# Interface substitutions in an antibody Fv against a CsbD-like protein

The starting antibody Fv covers a mostly helical surface of a CsbD-like domain-containing protein from unclassified Acidobacteriota. This surface combines a hydrophobic patch, formed partly by the N-terminal region, with a glutamate-rich stretch of helix. All structures and binding effects described here are computed predictions, not experimental measurements.

Target sequence: MNNDILKGKWNQIKGDVRGWWSNLTDDDIQRIQGDQEKFIGVLQERYGYGREKAEQELTEFLNTPENQRHRRRAS

Starting Fv: VH: QVQLQESGPGLVQPSQSLSITCTVSGFSLENYWVHWVRQSPGKGLEWLGVITRGGITAYNAAFISRLSISKDNSKSQVFFKMNSLQTNDTAIYFCVRLPQSYDYNSYWGQGTLVTVSA VL: DVLMTQTPLSLPVSLGDQASISCRSSQTIDPGFILVQFEWYLQKPGQSPKLLIYKVSNRFSGVPDRFSGSGSGTDFTLKISRVEAADLGVYYCFQSLFMEFTFGGGTKLEIK

Backbone model:
């Protein structure tokens, strides 16, 4: 139950995920399925983040308004 | 060693704008969010807005039409501007570093009293 | 918009009493979601607010174990098992989700 909110919003945001994290593949994005822990795991795998960094980056993405997400890229 | 310090005008006339500068030390604005909170006898603590480490802002819906927050990372300063003050805006205004994942320390500025009086 | 209703507004006690403070959210709070914050603060007279509890039930470093936080869904509680003079002041719950941040109205813990 801990990520039901993200699952509910997933279809709205998954299109922005590829633009924000260019190293994620379509397969990576599909396997997330709005699961918060899978999202963190994929970010760690593809970007070499530690867990703290992955959580901070995910938090920034999710809090960025949809109309501004196209102007940001993860680093 | 973490400190936030507000600098504001003290007295403001109705309908005028309020500008407060928050100077931070002991941490980088590139790594932490800074919130603005005010406190009044009638309403207690009231969250006003935030600027994220990446510069995204969010505001309390009651204030969004008249409030802007910005920062200059190189100067370690966060800027608060609120337009169209009225007497019920009289409060102590704080800049605040609130808890976030993996760092649950909170640090509050000393607060600056802003009195709105004709 | 999230409304936080905190009760009671004033809680008179004798030293050594148990105290219980309630906070009700207009929306369900899932503390497992990464964007959710739910915290309790104490503001002692003449001081800035200090964090007591984060993520519903975790005591911040240095907070005595006579403070405990609990709750789920929309209803949250702070308990103090034996009130000491250092505990007097105003307690606030605080919640955030999707960059909407809200303090409760406060509860003044004071001597009878």

Residues are numbered sequentially along each chain, not by an antibody scheme. Initially, light-chain Phe33, Ile34, Leu35 and Phe98 cover target Ile5, Leu58 and Leu62, while heavy-chain Arg53 pairs with target Glu57. Each design modifies the template, meaning the best design so far.

## Heavy-chain Tyr102 to Gly

Heavy-chain Tyr102, in CDR-H3, lies against target Glu52 and hydrogen-bonds to target Glu55. Its substitution with glycine is predicted to be beneficial, and this design becomes the template. Glycine only grazes the target, but CDR-H2 gains contacts with target Glu60 and Pro65. Removing the ring may let the heavy chain settle more favorably.

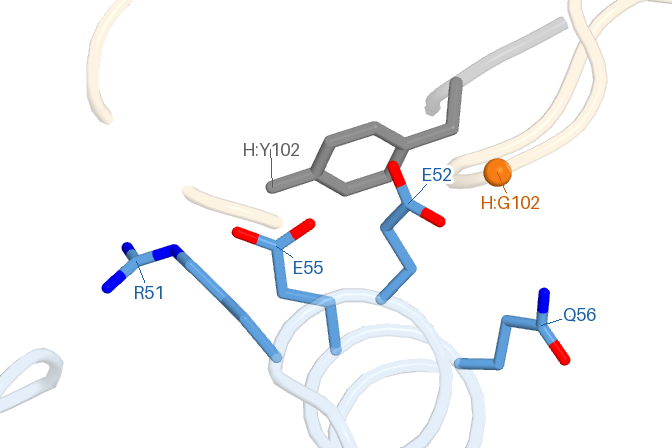
Heavy-chain Tyr102 to Gly near target Glu52, Glu55 and Gln56, with the old side chain gray, the new residue orange and target residues blue. Only one of the repeated predictions is pictured each time, with dashes for its possible hydrogen bonds; the text goes by what most predictions agree on, which may be fewer bonds.

## Heavy-chain Ile56 to Val and Ser101 to Leu; light-chain Phe33 to Tyr

Heavy-chain Ile56 touches target Thr64 and Pro65, heavy-chain Ser101 hydrogen-bonds to target Glu55 and Gln56, and light-chain Phe33 now meets target Asn2. The design ranks far lower. No reliable binding arrangement emerges, so contacts cannot explain the loss.

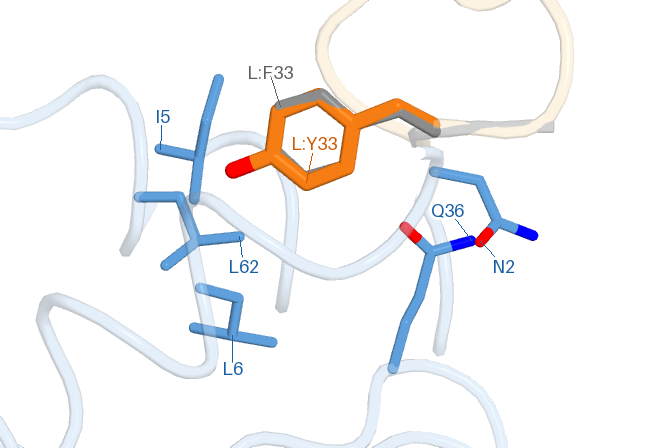
Light-chain Phe33 to Tyr near target Asn2, Ile5 and Leu6.

## Heavy-chain Gly55 to Lys and Ser101 to Asp

Heavy-chain Gly55, in CDR-H2, skims target Glu60 and Arg72, while heavy-chain Ser101 bonds to target Glu55. Predicted binding is much weaker. The lysine finds no stable partner, and the aspartate touches target Gln56 without serine's hydrogen bonds. Repulsion from target Glu55 plausibly contributes.

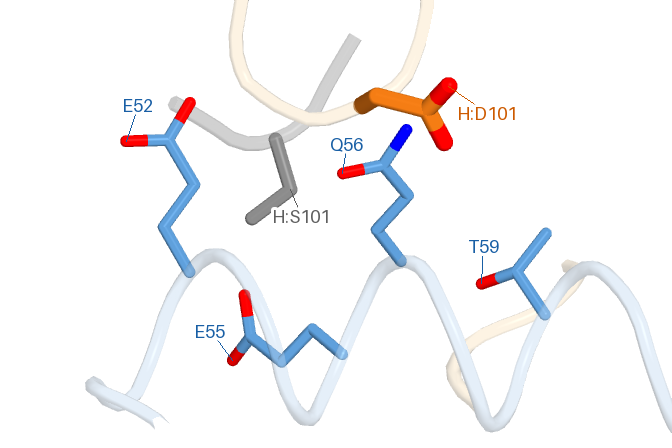
Heavy-chain Ser101 to Asp beside target Glu55 and Gln56.

## Light-chain Phe33 to Tyr

This substitution adds a hydroxyl to the CDR-L1 ring that contacts target Asn2. Computed binding goes down. Tyrosine instead meets target Asn3 and Ile5, and light-chain Asp30 loses its contact with target Asn2. The hydroxyl may fit poorly at the edge of the hydrophobic patch.

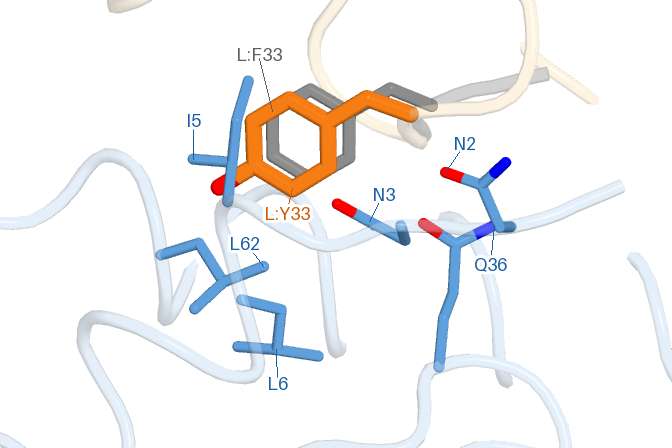
Light-chain Phe33 to Tyr with target Asn2, Asn3 and Ile5.

## Heavy-chain Ser101 to Lys; light-chain Asp30 to Trp and Leu35 to Asn

Heavy-chain Ser101 bonds to target Glu55, light-chain Asp30 touches target Asn2, and light-chain Leu35 rests on target Thr59, Leu62 and Asn63. The combination is predicted to be strongly deleterious. The complex cannot be modelled confidently, leaving crowding by lysine and loss of leucine's nonpolar packing as possibilities only.

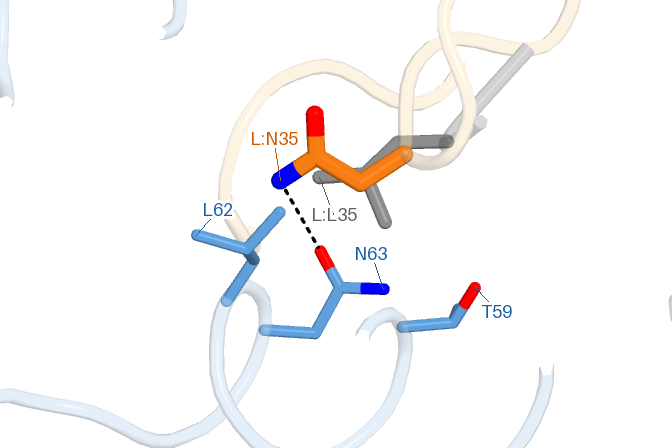
Light-chain Leu35 to Asn facing target Thr59, Leu62 and Asn63.

## Heavy-chain Ser101 to Val; light-chain Phe33 to Leu and Leu35 to Phe

The serine bonds to target Glu55, the phenylalanine meets target Asn2, and the leucine covers target Thr59, Leu62 and Asn63. Replacing all three ranks lower. Valine loses the bond to target Glu55, the new leucine touches target Asn3 and Ile5, and the new phenylalanine keeps its predecessor's partners. Their effects cannot be separated.

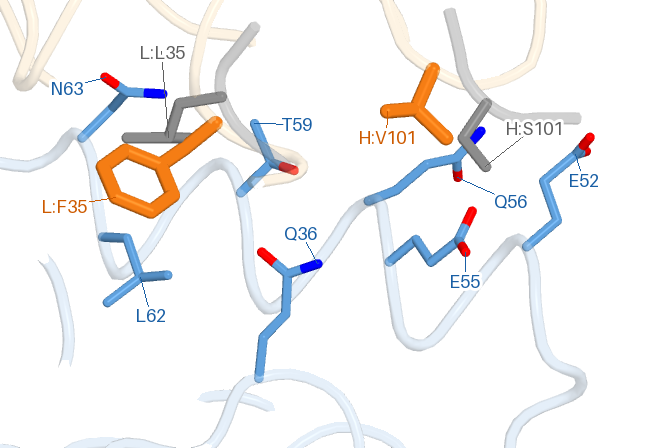
Heavy-chain Ser101 to Val and light-chain Leu35 to Phe along target Glu55, Gln56, Thr59 and Leu62.

## Heavy-chain Thr52 to Tyr and Gly54 to Lys

Both CDR-H2 residues hydrogen-bond to target Glu60, the glycine through its backbone, which also reaches target Arg72. The pair of substitutions is predicted to be harmful. Tyrosine lies across target Glu60, Asn63 and Thr64, and lysine forms a salt bridge with target Glu57. These gains apparently fail to offset the lost bonds or glycine's flexibility.

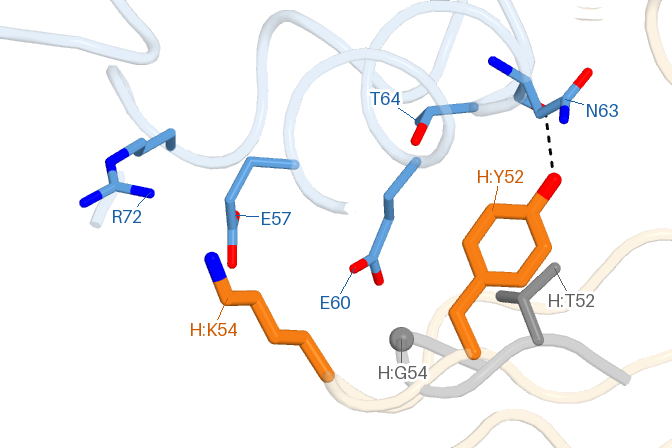
Heavy-chain Thr52 to Tyr and Gly54 to Lys near target Glu57, Glu60 and Asn63.

## Light-chain Phe33 to Leu and Met99 to His

Light-chain Phe33 contacts target Asn2, and light-chain Met99, in CDR-L3, contacts target Asn63. Predicted binding is weaker. Histidine adds a backbone hydrogen bond to target Asn63 and touches target Pro65, but leucine scarcely reaches the target. Lost aromatic packing may be the greater effect.

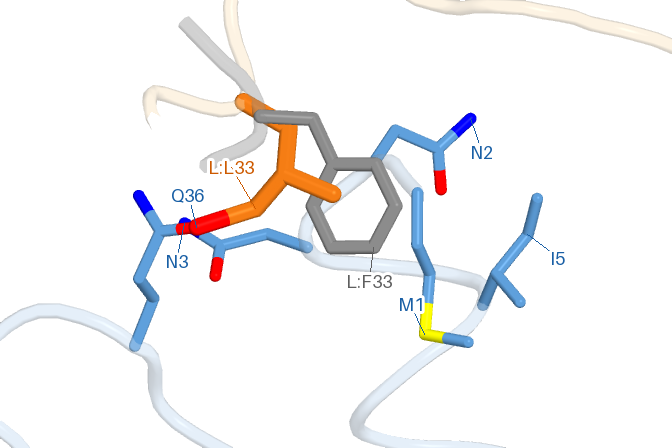
Light-chain Phe33 to Leu near target Asn2, Asn3 and Gln36.

## Heavy-chain Arg53 to Lys and Gly55 to Glu; light-chain Met99 to Gly

Heavy-chain Arg53 pairs with target Glu57 near the like-charged target Lys53. Heavy-chain Gly55 makes little contact, and light-chain Met99 leans on target Asn63. The design ranks higher and becomes the template. The new lysine keeps the salt bridge and hydrogen-bonds to target Gln56, the new glycine's backbone bonds to target Asn63, and the glutamate remains peripheral. Heavy-chain Trp33 gains packing, but it also does so in lower-ranked designs, so the added hydrogen bonds may matter more.

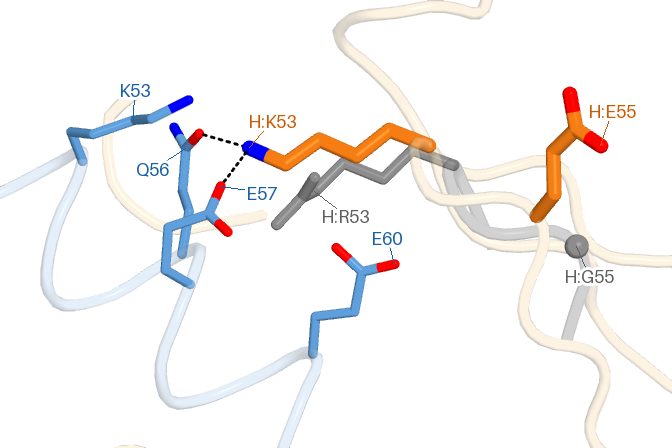
Heavy-chain Arg53 to Lys and Gly55 to Glu beside target Lys53, Gln56, Glu57 and Glu60.

## Heavy-chain Thr52 to Leu and Ser101 to Val

These hydroxyl-bearing residues hydrogen-bond to target Glu60 and Glu55, respectively. Their replacement is predicted to be neutral, and the template stays. Leucine contacts target Glu60 and Asn63, and valine retains the backbone bond to target Gln56. New bonds from heavy-chain Trp33 and Lys53 to target Glu60 may balance the losses, which include the salt bridge.

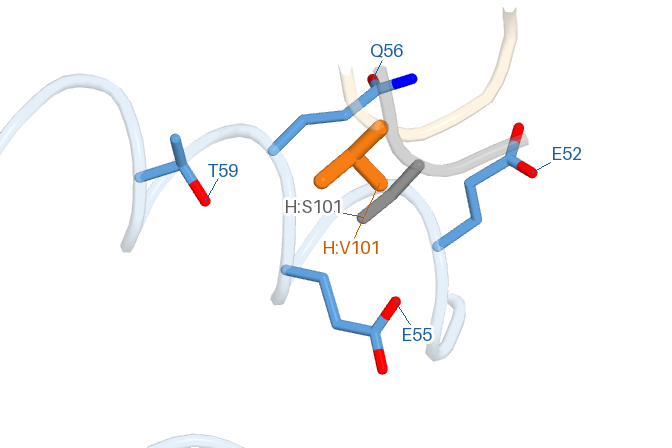
Heavy-chain Ser101 to Val near target Glu55, Gln56 and Thr59.

## Heavy-chain Thr52 to Leu and Ile56 to His

Heavy-chain Thr52 bonds to target Glu60, while heavy-chain Ile56 now touches target Trp20, Thr64, Gln68 and Arg72. Computed binding goes up, and both substitutions enter the template. Leucine lies against target Glu60 and Thr64. Histidine keeps most of isoleucine's packing and hydrogen-bonds to the backbone of target Gln68. That bond may help, although neither substitution is tested alone.

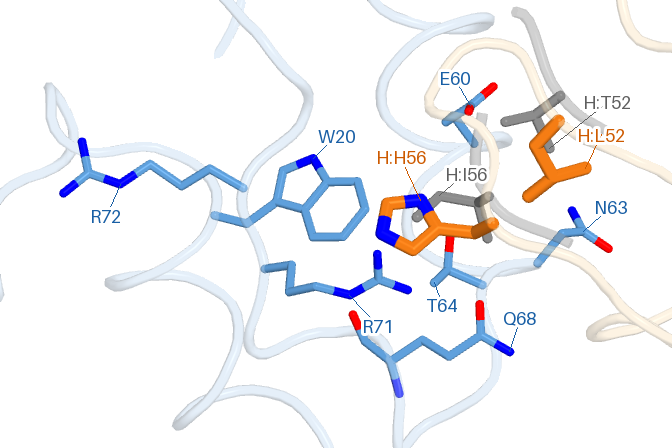
Heavy-chain Thr52 to Leu and Ile56 to His with target Trp20, Glu60, Thr64 and Gln68.

## Light-chain Gly32 to Phe and Leu35 to Trp

The light-chain Gly32 backbone bonds to target Gln36, and light-chain Leu35 covers target Thr59 and Leu62. Enlarging both is predicted to be harmless, but the template is unchanged. The backbone bond persists, and tryptophan reaches target Asn3 through Leu6. Light-chain Phe33 and Leu97 lose contacts there, suggesting that packing is merely redistributed.

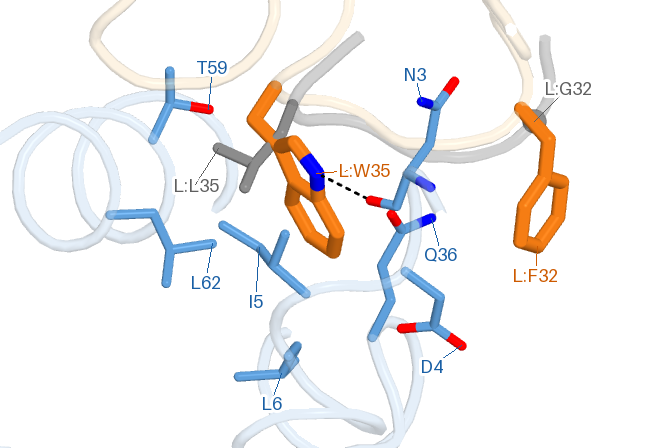
Light-chain Gly32 to Phe and Leu35 to Trp near target Asn3, Ile5, Gln36 and Leu62.

## Heavy-chain Leu52 to Tyr and Ser101 to Ala; light-chain Leu97 to Phe

Heavy-chain Leu52 touches target Glu60 and Thr64, heavy-chain Ser101 bonds to target Glu55, and light-chain Leu97 meets target Ile5. The design ranks about level and is not carried forward. Tyrosine bonds to the backbone of target Asn63, perhaps offsetting serine's lost hydroxyl, while phenylalanine still meets target Ile5.

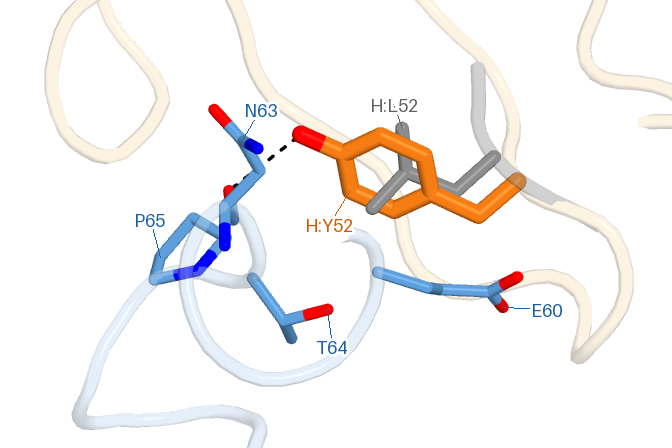
Heavy-chain Leu52 to Tyr beside target Glu60, Asn63 and Thr64.

## Heavy-chain Trp33 to Ala and Leu52 to Lys; light-chain Ile34 to Gly

Heavy-chain Trp33, in CDR-H1, engages target Thr59, Glu60 and Asn63, and heavy-chain Leu52 touches target Glu60 and Thr64. Light-chain Ile34 sits against target Gln36, Glu55 and Leu58. Computed binding goes down sharply. The Fv has no dependable placement, possibly because both chains lose central packing at once.

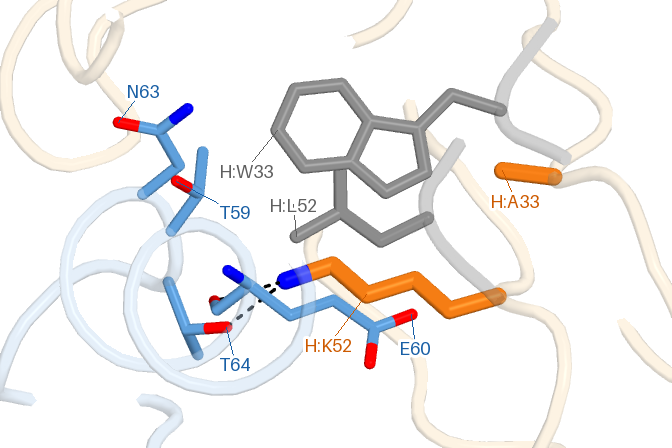
Heavy-chain Trp33 to Ala and Leu52 to Lys near target Thr59, Glu60, Asn63 and Thr64.

## Heavy-chain Gly102 to Leu; light-chain Leu35 to Gly

Heavy-chain Gly102 only brushes target Glu52, whereas light-chain Leu35 rests on target Thr59 and Leu62. The design is predicted to be very harmful. The new leucine meets target Glu55 and Gln56, the new glycine makes little contact, and the Fv shifts. Restored bulk in CDR-H3 and a gap under CDR-L1 could both contribute.

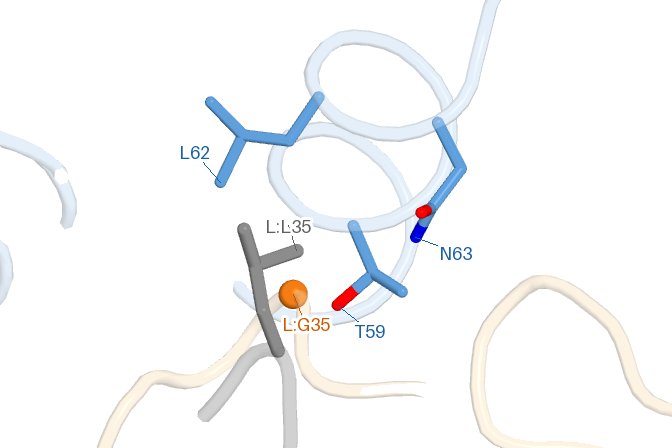
Light-chain Leu35 to Gly facing target Thr59, Leu62 and Asn63.

## Heavy-chain Leu52 to Ile; light-chain Phe98 to Leu

Heavy-chain Leu52 contacts target Glu60 and Thr64, and light-chain Phe98 spans target Ile5, Lys9 and Leu62. Predicted binding is far weaker. The new leucine reaches only target Ile5. Isoleucine keeps its predecessor's partners, but neighboring CDR-H2 residues lose contacts with target Trp20, Pro65 and Gln68. The missing ring, isoleucine's branching or both may be responsible.

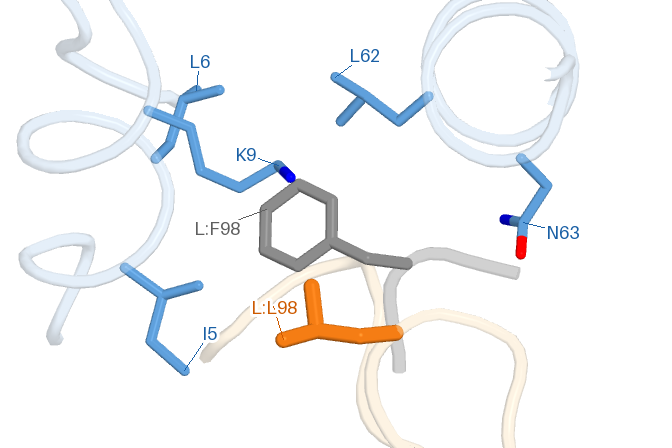
Light-chain Phe98 to Leu among target Ile5, Lys9 and Leu62.

## The resulting Fv and what the predictions favor

The best design carries heavy-chain Thr52 to Leu, Arg53 to Lys, Gly55 to Glu, Ile56 to His and Tyr102 to Gly, with light-chain Met99 to Gly. It ranks far higher than the starting Fv.

Final Fv: VH: QVQLQESGPGLVQPSQSLSITCTVSGFSLENYWVHWVRQSPGKGLEWLGVILKGEHTAYNAAFISRLSISKDNSKSQVFFKMNSLQTNDTAIYFCVRLPQSGDYNSYWGQGTLVTVSA VL: DVLMTQTPLSLPVSLGDQASISCRSSQTIDPGFILVQFEWYLQKPGQSPKLLIYKVSNRFSGVPDRFSGSGSGTDFTLKISRVEAADLGVYYCFQSLFGEFTFGGGTKLEIK

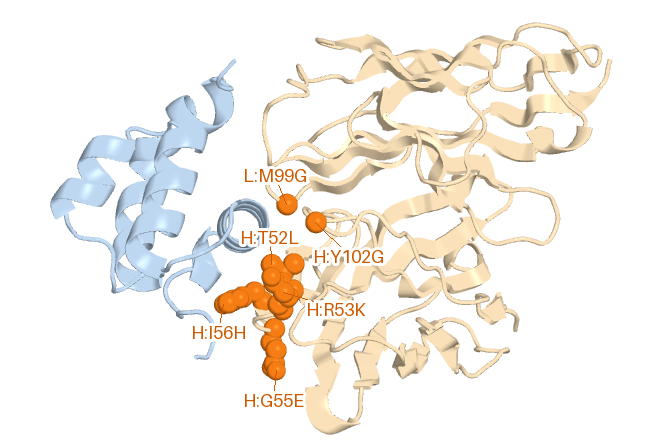
The final complex, with the target pale blue, the Fv pale orange and side chains that differ from the start as orange spheres.

The predictions favor nonpolar cover over target Ile5, Leu6, Leu58 and Leu62. This comes from phenylalanine at light-chain positions 33 and 98, isoleucine at 34, and large hydrophobic side chains at 35 and 97.

Along target Glu55 to Gln68, they favor packing combined with polar bonds: aromatic heavy-chain Trp33 and His56, a leucine or tyrosine at heavy-chain 52, and a positive charge at heavy-chain 53 for target Glu57. Small residues suit heavy-chain positions 54, 101 and 102 and light-chain 99, most of which bond through the backbone.

Tyrosine at light-chain 33 is disfavored on its own. Combined substitutions also argue, less directly, against long or charged side chains at heavy-chain 101, bulk at heavy-chain 54 or 102, and shrinking heavy-chain Trp33 or light-chain Phe33, Ile34, Leu35 and Phe98.